Tuning a nanobody against a DUF3055 protein

A glutamate on one helix of the target sits among several side chains of the starting binder, with a second glutamate a turn away and a mostly nonpolar patch beside it. The target is a DUF3055 domain-containing protein from Exiguobacterium, possibly just one domain of it, and the binder is a nanobody. Nothing here is measured: the structures are predicted, and every binding outcome is inferred from them.

Target sequence: MESQLSPLEELYHVSETDKVRFIGMTTEQARYDFGVVFTKQFFGKVLVVSLTSGRAALLDHTDVLEADAMTRLLGIEPVDAEAVGEFLATLLPDVPSYEQAD

Starting nanobody: QVQLQESGGGLVQAGGSLRLSCAASGSTSSIKVMGWYRQAPGKQRELLASIGRYGATNYADSVKDRFTISRDNAKNTVYLQINSLKPEDTAVYYCNSLVSYSASSYEQYWGQGTQVTVSS

Folding the sequences together gives this model.
């Protein structure tokens, strides 16, 4: 049986219109430029693109408050990870949590 | 855990200003972000402003020219200065804190709210 090209099979094709914020900041260590897409496709998460590192991730409060995750997912310098993560947390949607205390 | 107490609300004439305060107590070292929301009758609660421990701030577009959030870390208190008040700003204003105890969980705590009423 001869080899042939595998057909491209589309799994999904969804469009939406979203708010996008472009944010630049500096520390003594580095410059960070982010695009933040407030997508409707992933409840509780936003798409964050680091224009500086070229990395992107879908992030929620848990992710941005974990400093090691910020370095791993977005290429943020370890010394800046906590501060940048807390900044990103100020942008995230407010979502109900089962663990929320009243 | 964390308890939040708002103060500073009241009745004010249009064009006036108020300064809202939110004092946090309890496990305050675990607080990462504090913020202010409001809810008018018949409307959904909306985020107005938030501030992180390192001073980073975010504002809703509708209020960023009139509202200022600030934080006194020594007192575990955040403030919302609300200027040039309009009747449309009439709402209950709520303080919120985002608390993280571990990498896999977070919790939000809410105050009881303080009423702001703006007369024309």
């Amino acid at each position: 049986m001869e080899s042939q090209l595998s057909p491209l099979e589309e799994l999904y094709h969804v469009s939406e219109t979203d708010k996008v914020r472009f944010i630049g900041m500096t520390t003594e260590q580095a410059r960070y430029d982010f695009g933040v897409v407030f997508t409707k496709q992933f409840f509780g998460k936003v798409l964050v693109v680091s224009l500086t590192s070229g990395r992107a991730a879908l992030l929620d409060h848990t992710d941005v408050l974990e400093a090691d995750a910020m370095t791993r997912l977005l290429g943020i310098e370890p010394v800046d990870a906590e501060a940048v993560g807390e900044f990103l947390a100020t942008l995230l949607p407010d979502v109900p949590s089962y663990e929320q205390a009243d | 855990q964390v308890q939040l107490q708002e103060s500073g609300g009241g009745l004010v004439q249009a064009g006036g200003s108020l300064r809202l305060s939110c004092a946090a107590s309890g496990s305050t070292s675990s607080i990462k972000v504090m913020g202010w929301y409001r809810q008018a009758p018949g409307k959904q609660r909306e985020l107005l402003a938030s501030i992180g421990r390192y001073g980073a701030t975010n504002y809703a577009d509708s209020v960023k020219d009139r509202f200022t959030i600030s934080r006194d870390n020594a007192k575990n208190t955040v403030y919302l200065q609300i200027n040039s008040l309009k009747p449309e700003d009439t709402a209950v204003y709520y303080c919120n804190s985002l608390v993280s105890y571990s990498a896999s969980s977070y919790e939000q705590y809410w105050g009881q709210g303080t009423q702001v009423t703006v007369s024309s």

Numbering runs sequentially along each chain rather than by an antibody scheme. That glutamate is the target's Glu86, and its neighbour is Glu82. The nanobody's CDR2 loop covers both, along with the target's Phe87, Thr90 and Leu91, while CDR3 reaches the target's His61, Leu65, Glu66 and Val95. Each round changes the nanobody and compares it with the incumbent, the best design so far.

Round 1 changes tyrosine 106 to arginine in CDR3, where the ring rests against the target's His61. Flag on this change: a possible large affinity loss. The variant cannot be placed reliably on the target. A flexible, charged chain is probably a poor substitute for a flat ring against histidine.

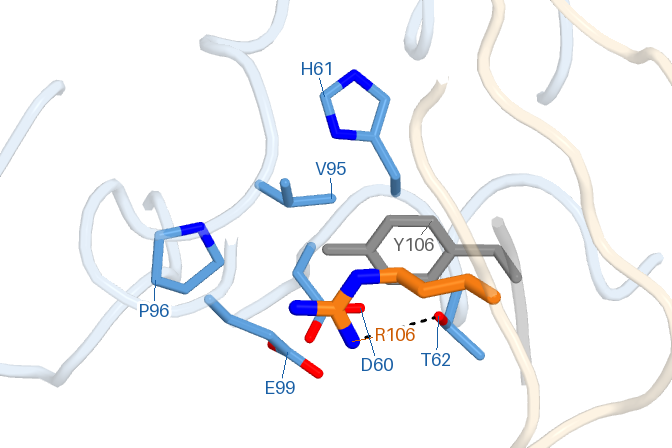
Tyrosine 106 to arginine near the target's His61, Thr62 and Val95, with the old side chain gray, the new one orange and target residues blue. Only one of the repeated predictions is pictured each time, with dashes for its possible hydrogen bonds; the description keeps to bonds found in a majority of the models.

Round 2 changes alanine 56 to valine in CDR2, where the methyl group touches the target's Phe87. The predicted verdict is a loss. No dependable binding arrangement emerges, and the likely reason is that a branched side chain needs more room than this spot offers.

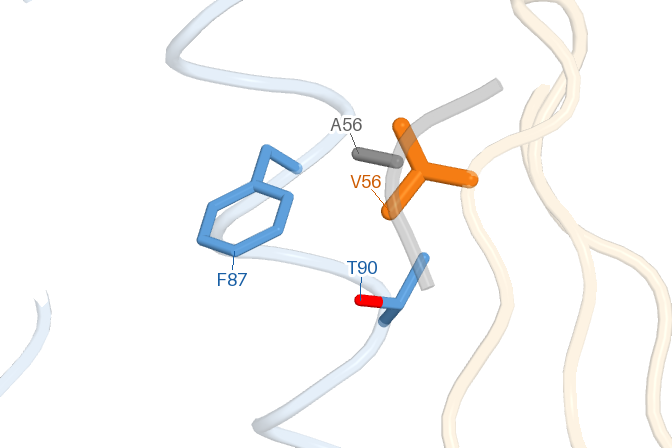
Alanine 56 to valine beside the target's Phe87 and Thr90.

Round 3 changes serine 50 to glutamate and tyrosine 106 to valine. Ser50, in CDR2, lies against the target's Thr90 and hydrogen bonds to its backbone, while Tyr106 meets His61. Here is the call: predicted binding is sharply down. The docking becomes uncertain. Glutamate brings bulk and negative charge toward an acidic surface, and valine lacks the ring's reach, so either could be responsible.

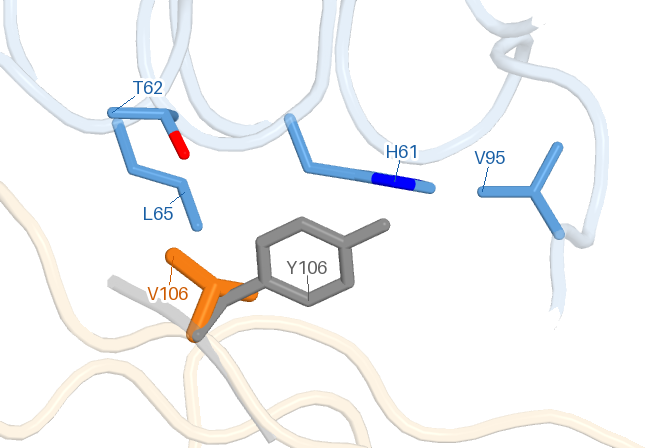
Tyrosine 106 to valine, laid onto the earlier pose, near the target's His61, Thr62, Leu65 and Val95.

Round 4 changes alanine 56 to glycine, removing the methyl that touches the target's Phe87. As a variant of the incumbent, this is a stronger predicted binder, and it becomes the new incumbent. Gly56 only grazes the target's Phe87 and Thr90, and the framework's Trp110 loses contact with the target's Asp94, so added contact does not explain the gain. With glycine ahead of alanine and valine behind, the loop plausibly benefits from more clearance or backbone freedom.

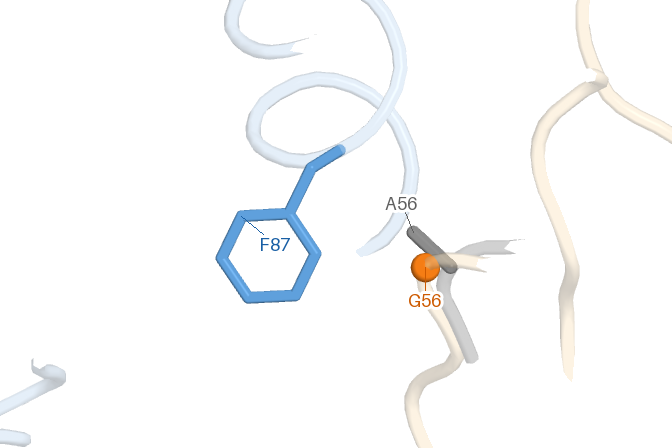
Alanine 56 to glycine beside the target's Phe87.

Round 5 changes glycine 52 to phenylalanine and tyrosine 106 to phenylalanine. Gly52, in CDR2, skims the target's Glu86 and Thr90, and Tyr106 now rests on both His61 and Thr62. Per the model, the pair probably impairs recognition severely. No binding mode is convincing. A ring where CDR2 runs close to the helix looks more disruptive than a missing hydroxyl at 106, but the two are not tested apart.

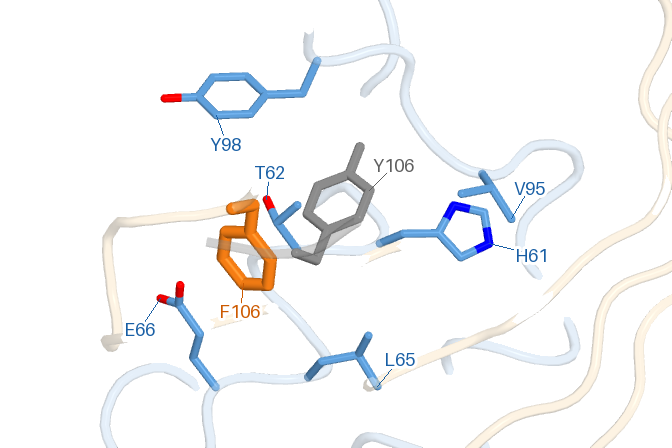
Tyrosine 106 to phenylalanine near the target's His61, Thr62, Leu65 and Val95.

Round 6 changes serine 50 to asparagine and tyrosine 106 to asparagine. The serine hydrogen bonds to the backbone of the target's Thr90, and the tyrosine covers His61 and Thr62. Flag on the pair: a possible steep drop in affinity. The complex is left unresolved. Asparagine can hydrogen bond, but it may be too big for position 50, too small and polar for 106, or both.

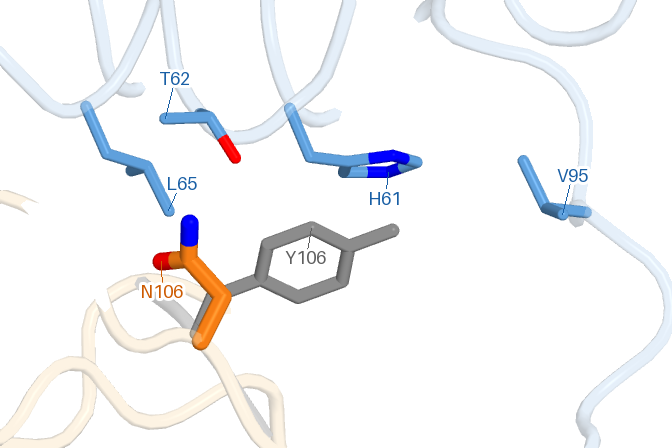
Tyrosine 106 to asparagine, laid onto the earlier pose, near the target's His61, Thr62, Leu65 and Val95.

Round 7 changes alanine 103 to leucine in CDR3, where the alanine sits against the target's Glu66. The computed verdict is a heavy loss. The nanobody finds no trustworthy placement. This lone change suggests that a larger greasy side chain fits badly against that acidic edge.

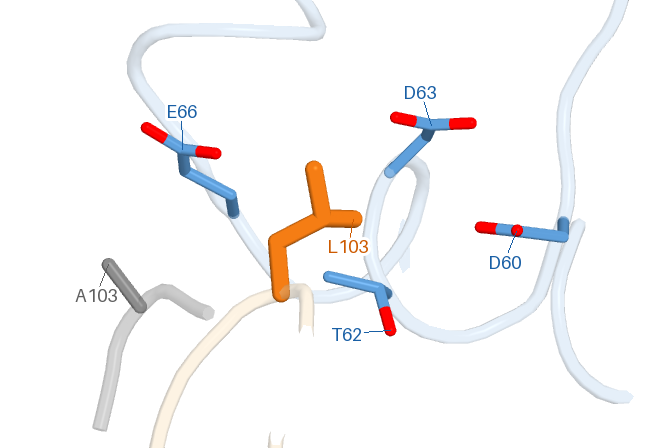
Alanine 103 to leucine, laid onto the earlier pose, near the target's Thr62, Asp63 and Glu66.

Round 8 changes serine 100 to proline and alanine 103 to phenylalanine, both in CDR3. Ser100 touches the target's Leu65, and Ala103 touches Glu66. The call is that modelled binding is far down. The fit is too uncertain to read contacts from. Bulk at 103 would echo the leucine result, though proline could also distort the loop.

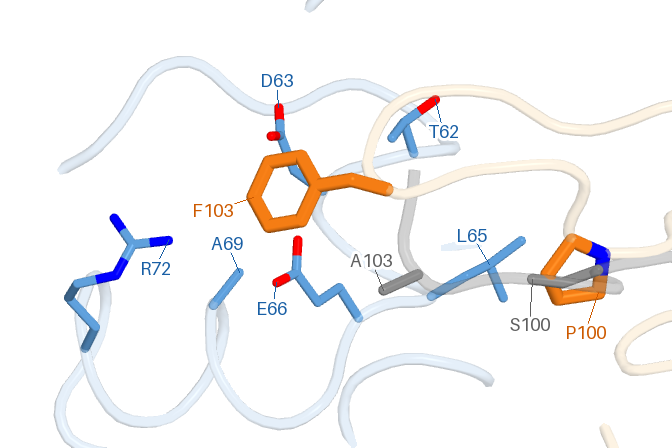
Serine 100 to proline and alanine 103 to phenylalanine, laid onto the earlier pose, near the target's Leu65 and Glu66.

Round 9 changes lysine 32 to glutamate and serine 100 to threonine. Lys32, in CDR1, lies along the target's Leu65 and Glu86, and Ser100 also meets Leu65. This variant is expected to be a much weaker binder than the incumbent. Its position on the target is unclear. Repulsion between the new glutamate and Glu86 is the natural suspect, although threonine's extra methyl may contribute.

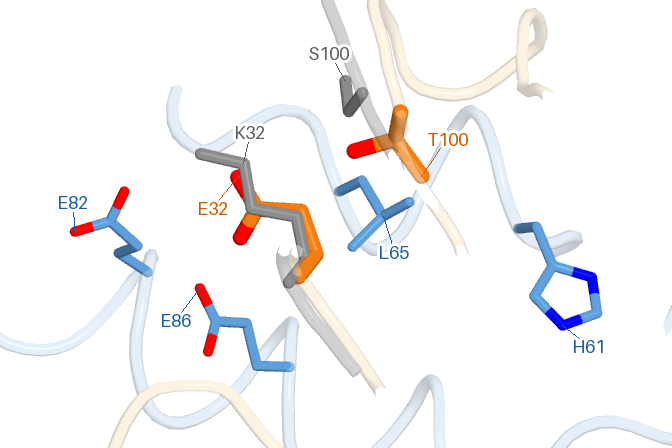
Lysine 32 to glutamate and serine 100 to threonine, laid onto the earlier pose, near the target's Leu65 and Glu86.

Round 10 changes asparagine 58 to glutamine and serine 105 to tyrosine. Asn58, in CDR2, hydrogen bonds to the target's Arg21 and the backbone of Thr90, and nestles against Thr90 and Leu91. Ser105, in CDR3, has no lasting partner. Per the model, recognition probably suffers greatly. No credible complex forms. An extra methylene could carry the amide past its partners, but the new tyrosine cannot be ruled out.

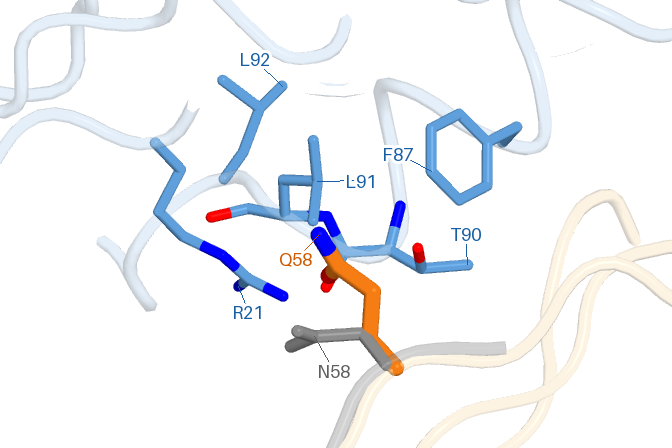
Asparagine 58 to glutamine, laid onto the earlier pose, near the target's Arg21, Thr90 and Leu91.

Round 11 changes leucine 98 to arginine and tyrosine 106 to arginine in CDR3. Leu98 contacts the target's His61 and Leu65, and Tyr106 contacts His61 and Thr62. Flag on the pair: a possible no-op for affinity, and the incumbent stays. The nanobody docks differently, with neither arginine holding a steady contact. The contacts do not explain the tie, and it is no evidence that arginine suits the original arrangement.

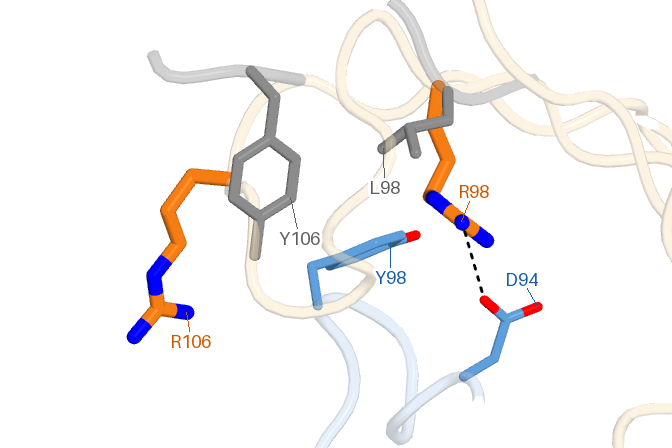
Leucine 98 to arginine and tyrosine 106 to arginine, with the old binder laid onto the new pose, near the target's Asp94 and Tyr98.

Round 12 changes tyrosine 54 to phenylalanine and threonine 57 to histidine in CDR2. Tyr54 lies across the target's Glu82, Ala83 and Glu86 and hydrogen bonds to Glu82, while Thr57 brushes Phe87 and Thr90. The predicted verdict is a large gain, and both changes enter the incumbent. Phe54 covers the same residues without the hydrogen bond, and His57 touches as lightly as threonine did. Elsewhere, Tyr106 picks up the target's Val95, Ser50 loses its bond to Thr90, and Leu98 leaves His61 and Leu65. The hydroxyl at 54 appears dispensable, but these contacts do not account for the gain, and neither change can be credited alone.

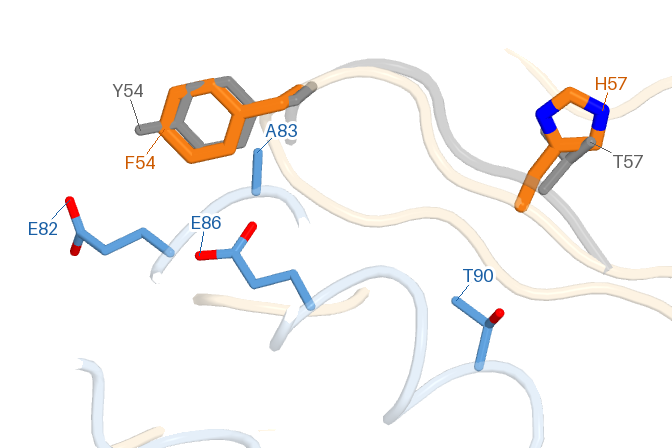
Tyrosine 54 to phenylalanine and threonine 57 to histidine near the target's Glu82, Ala83, Glu86 and Thr90.

Round 13 changes arginine 53 to lysine and glutamine 108 to isoleucine. Arg53, in CDR2, forms salt bridges with the target's Glu82 and Glu86, and also leans on Glu86 and bonds to it through its own backbone. Gln108, in CDR3, hydrogen bonds to the backbone of the target's Val95. Here is the call: predicted binding is steeply down. Lys53 keeps arginine's interactions, whereas Ile108 merely grazes Val95. Nanobody residues Ser50 and Leu98 regain some contact, and Val33 shifts from the target's Glu86 to Thr90. The missing bond at 108 is the visible cost, though lysine may also hold the glutamates less well.

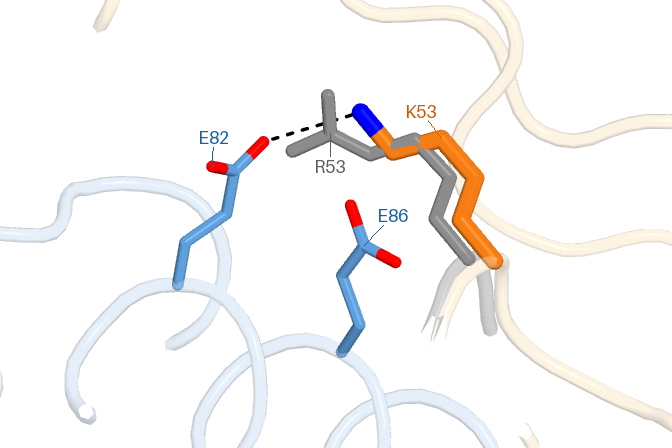
Arginine 53 to lysine beside the target's Glu82 and Glu86.

Round 14 changes arginine 53 to asparagine, again at the residue bridging the target's Glu82 and Glu86. This variant is a weaker predicted binder than the incumbent. Asn53 still touches Glu86 and hydrogen bonds to it by backbone and side chain, but the salt bridges vanish. Among smaller shifts, Ser50 recovers its bond to the target's Thr90, and Leu98 replaces Tyr106 on Leu65. A short neutral amide apparently cannot match a long cation between these acids.

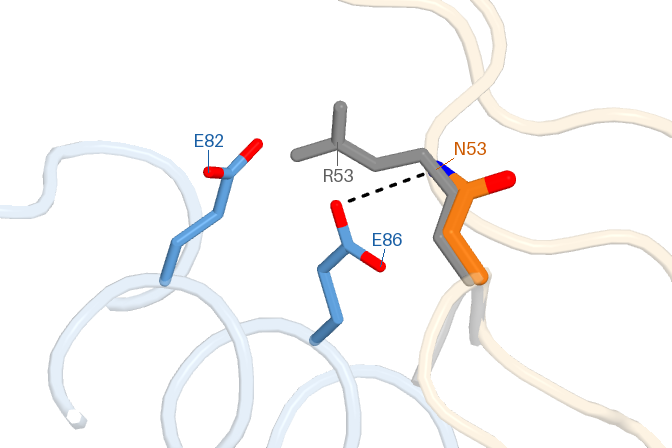
Arginine 53 to asparagine beside the target's Glu82 and Glu86.

Round 15 changes glycine 52 to tyrosine and histidine 57 to serine. Both old residues make only glancing contact, Gly52 with the target's Glu86 and Thr90, and His57 with Phe87 and Thr90. Per the model, the pair probably impairs recognition badly. The docking is unreliable. As in round 5, a ring at 52 may crowd the helix, but again it comes with another change.

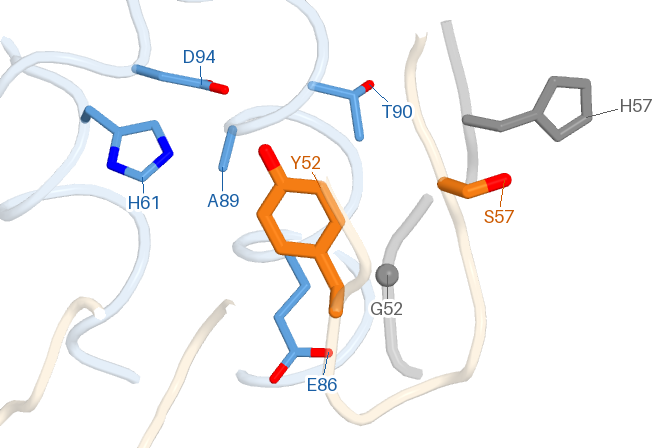
Glycine 52 to tyrosine and histidine 57 to serine near the target's Glu86, Ala89 and Thr90.

Round 16 changes phenylalanine 54 to lysine and glutamate 107 to leucine. Phe54 covers the target's Glu82, Ala83 and Glu86, and Glu107, in CDR3, touches the target's Ala101. Flag on the pair: a possible major affinity loss. No arrangement is well supported. Despite the nearby acids, position 54 may need a flat face more than a charge, though the leucine could equally be at fault.

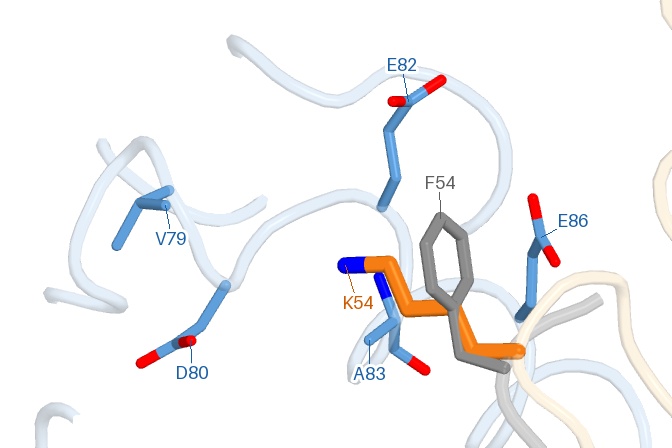
Phenylalanine 54 to lysine, laid onto the earlier pose, near the target's Glu82, Ala83 and Glu86.

Round 17 changes isoleucine 51 to asparagine and arginine 53 to tyrosine in CDR2. Ile51 just reaches the target's Thr90, and Arg53 pairs with Glu82 and Glu86. The computed verdict is a large loss. The complex is poorly defined. Tyrosine cannot form salt bridges, and a polar residue at 51 may unsettle the base of the loop.

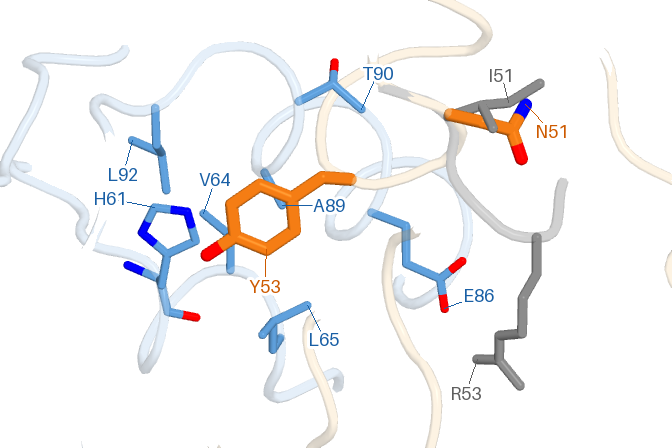
Isoleucine 51 to asparagine and arginine 53 to tyrosine, laid onto the earlier pose, near the target's Glu86, Ala89 and Thr90.

The best design overall comes from round 12 and carries alanine 56 to glycine, tyrosine 54 to phenylalanine and threonine 57 to histidine. It is predicted to bind far better than the start, with moderate confidence in the modelled interface.

Final nanobody: QVQLQESGGGLVQAGGSLRLSCAASGSTSSIKVMGWYRQAPGKQRELLASIGRFGGHNYADSVKDRFTISRDNAKNTVYLQINSLKPEDTAVYYCNSLVSYSASSYEQYWGQGTQVTVSS

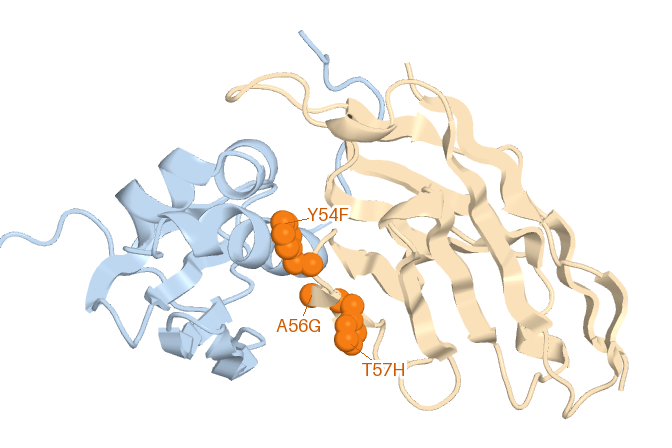
The whole final complex, with the target pale blue, the binder pale orange and side chains that differ from the start as orange spheres.

The predictions favor a binder that meets the target's Glu82 and Glu86 with arginine at 53, an aromatic ring at 54 and Lys32 alongside. Along the target's Phe87 and Thr90, they favor small residues, most clearly glycine at 56 and more tentatively Gly52 and Ser50. Histidine at 57 is supported only together with Phe54. Asn58 supplies a short amide for the target's Arg21 and the Thr90 backbone, while the framework's Asp61 and Tyr37, never varied, engage the target's Lys19 and Asp94 respectively.

In CDR3, the predictions favor little bulk at 103 against the target's Glu66, and a hydrogen-bonding side chain such as Gln108 for the backbone of Val95. They also favor Tyr106, which in the final model touches the target's His61, Leu65 and Val95 and hydrogen bonds to Glu99. They disfavor larger residues at 56 and 103 and losing the charge at 53. On the weaker evidence of paired changes, they also disfavor rings at 52, a longer amide at 58 and acidic side chains at 32 or 50.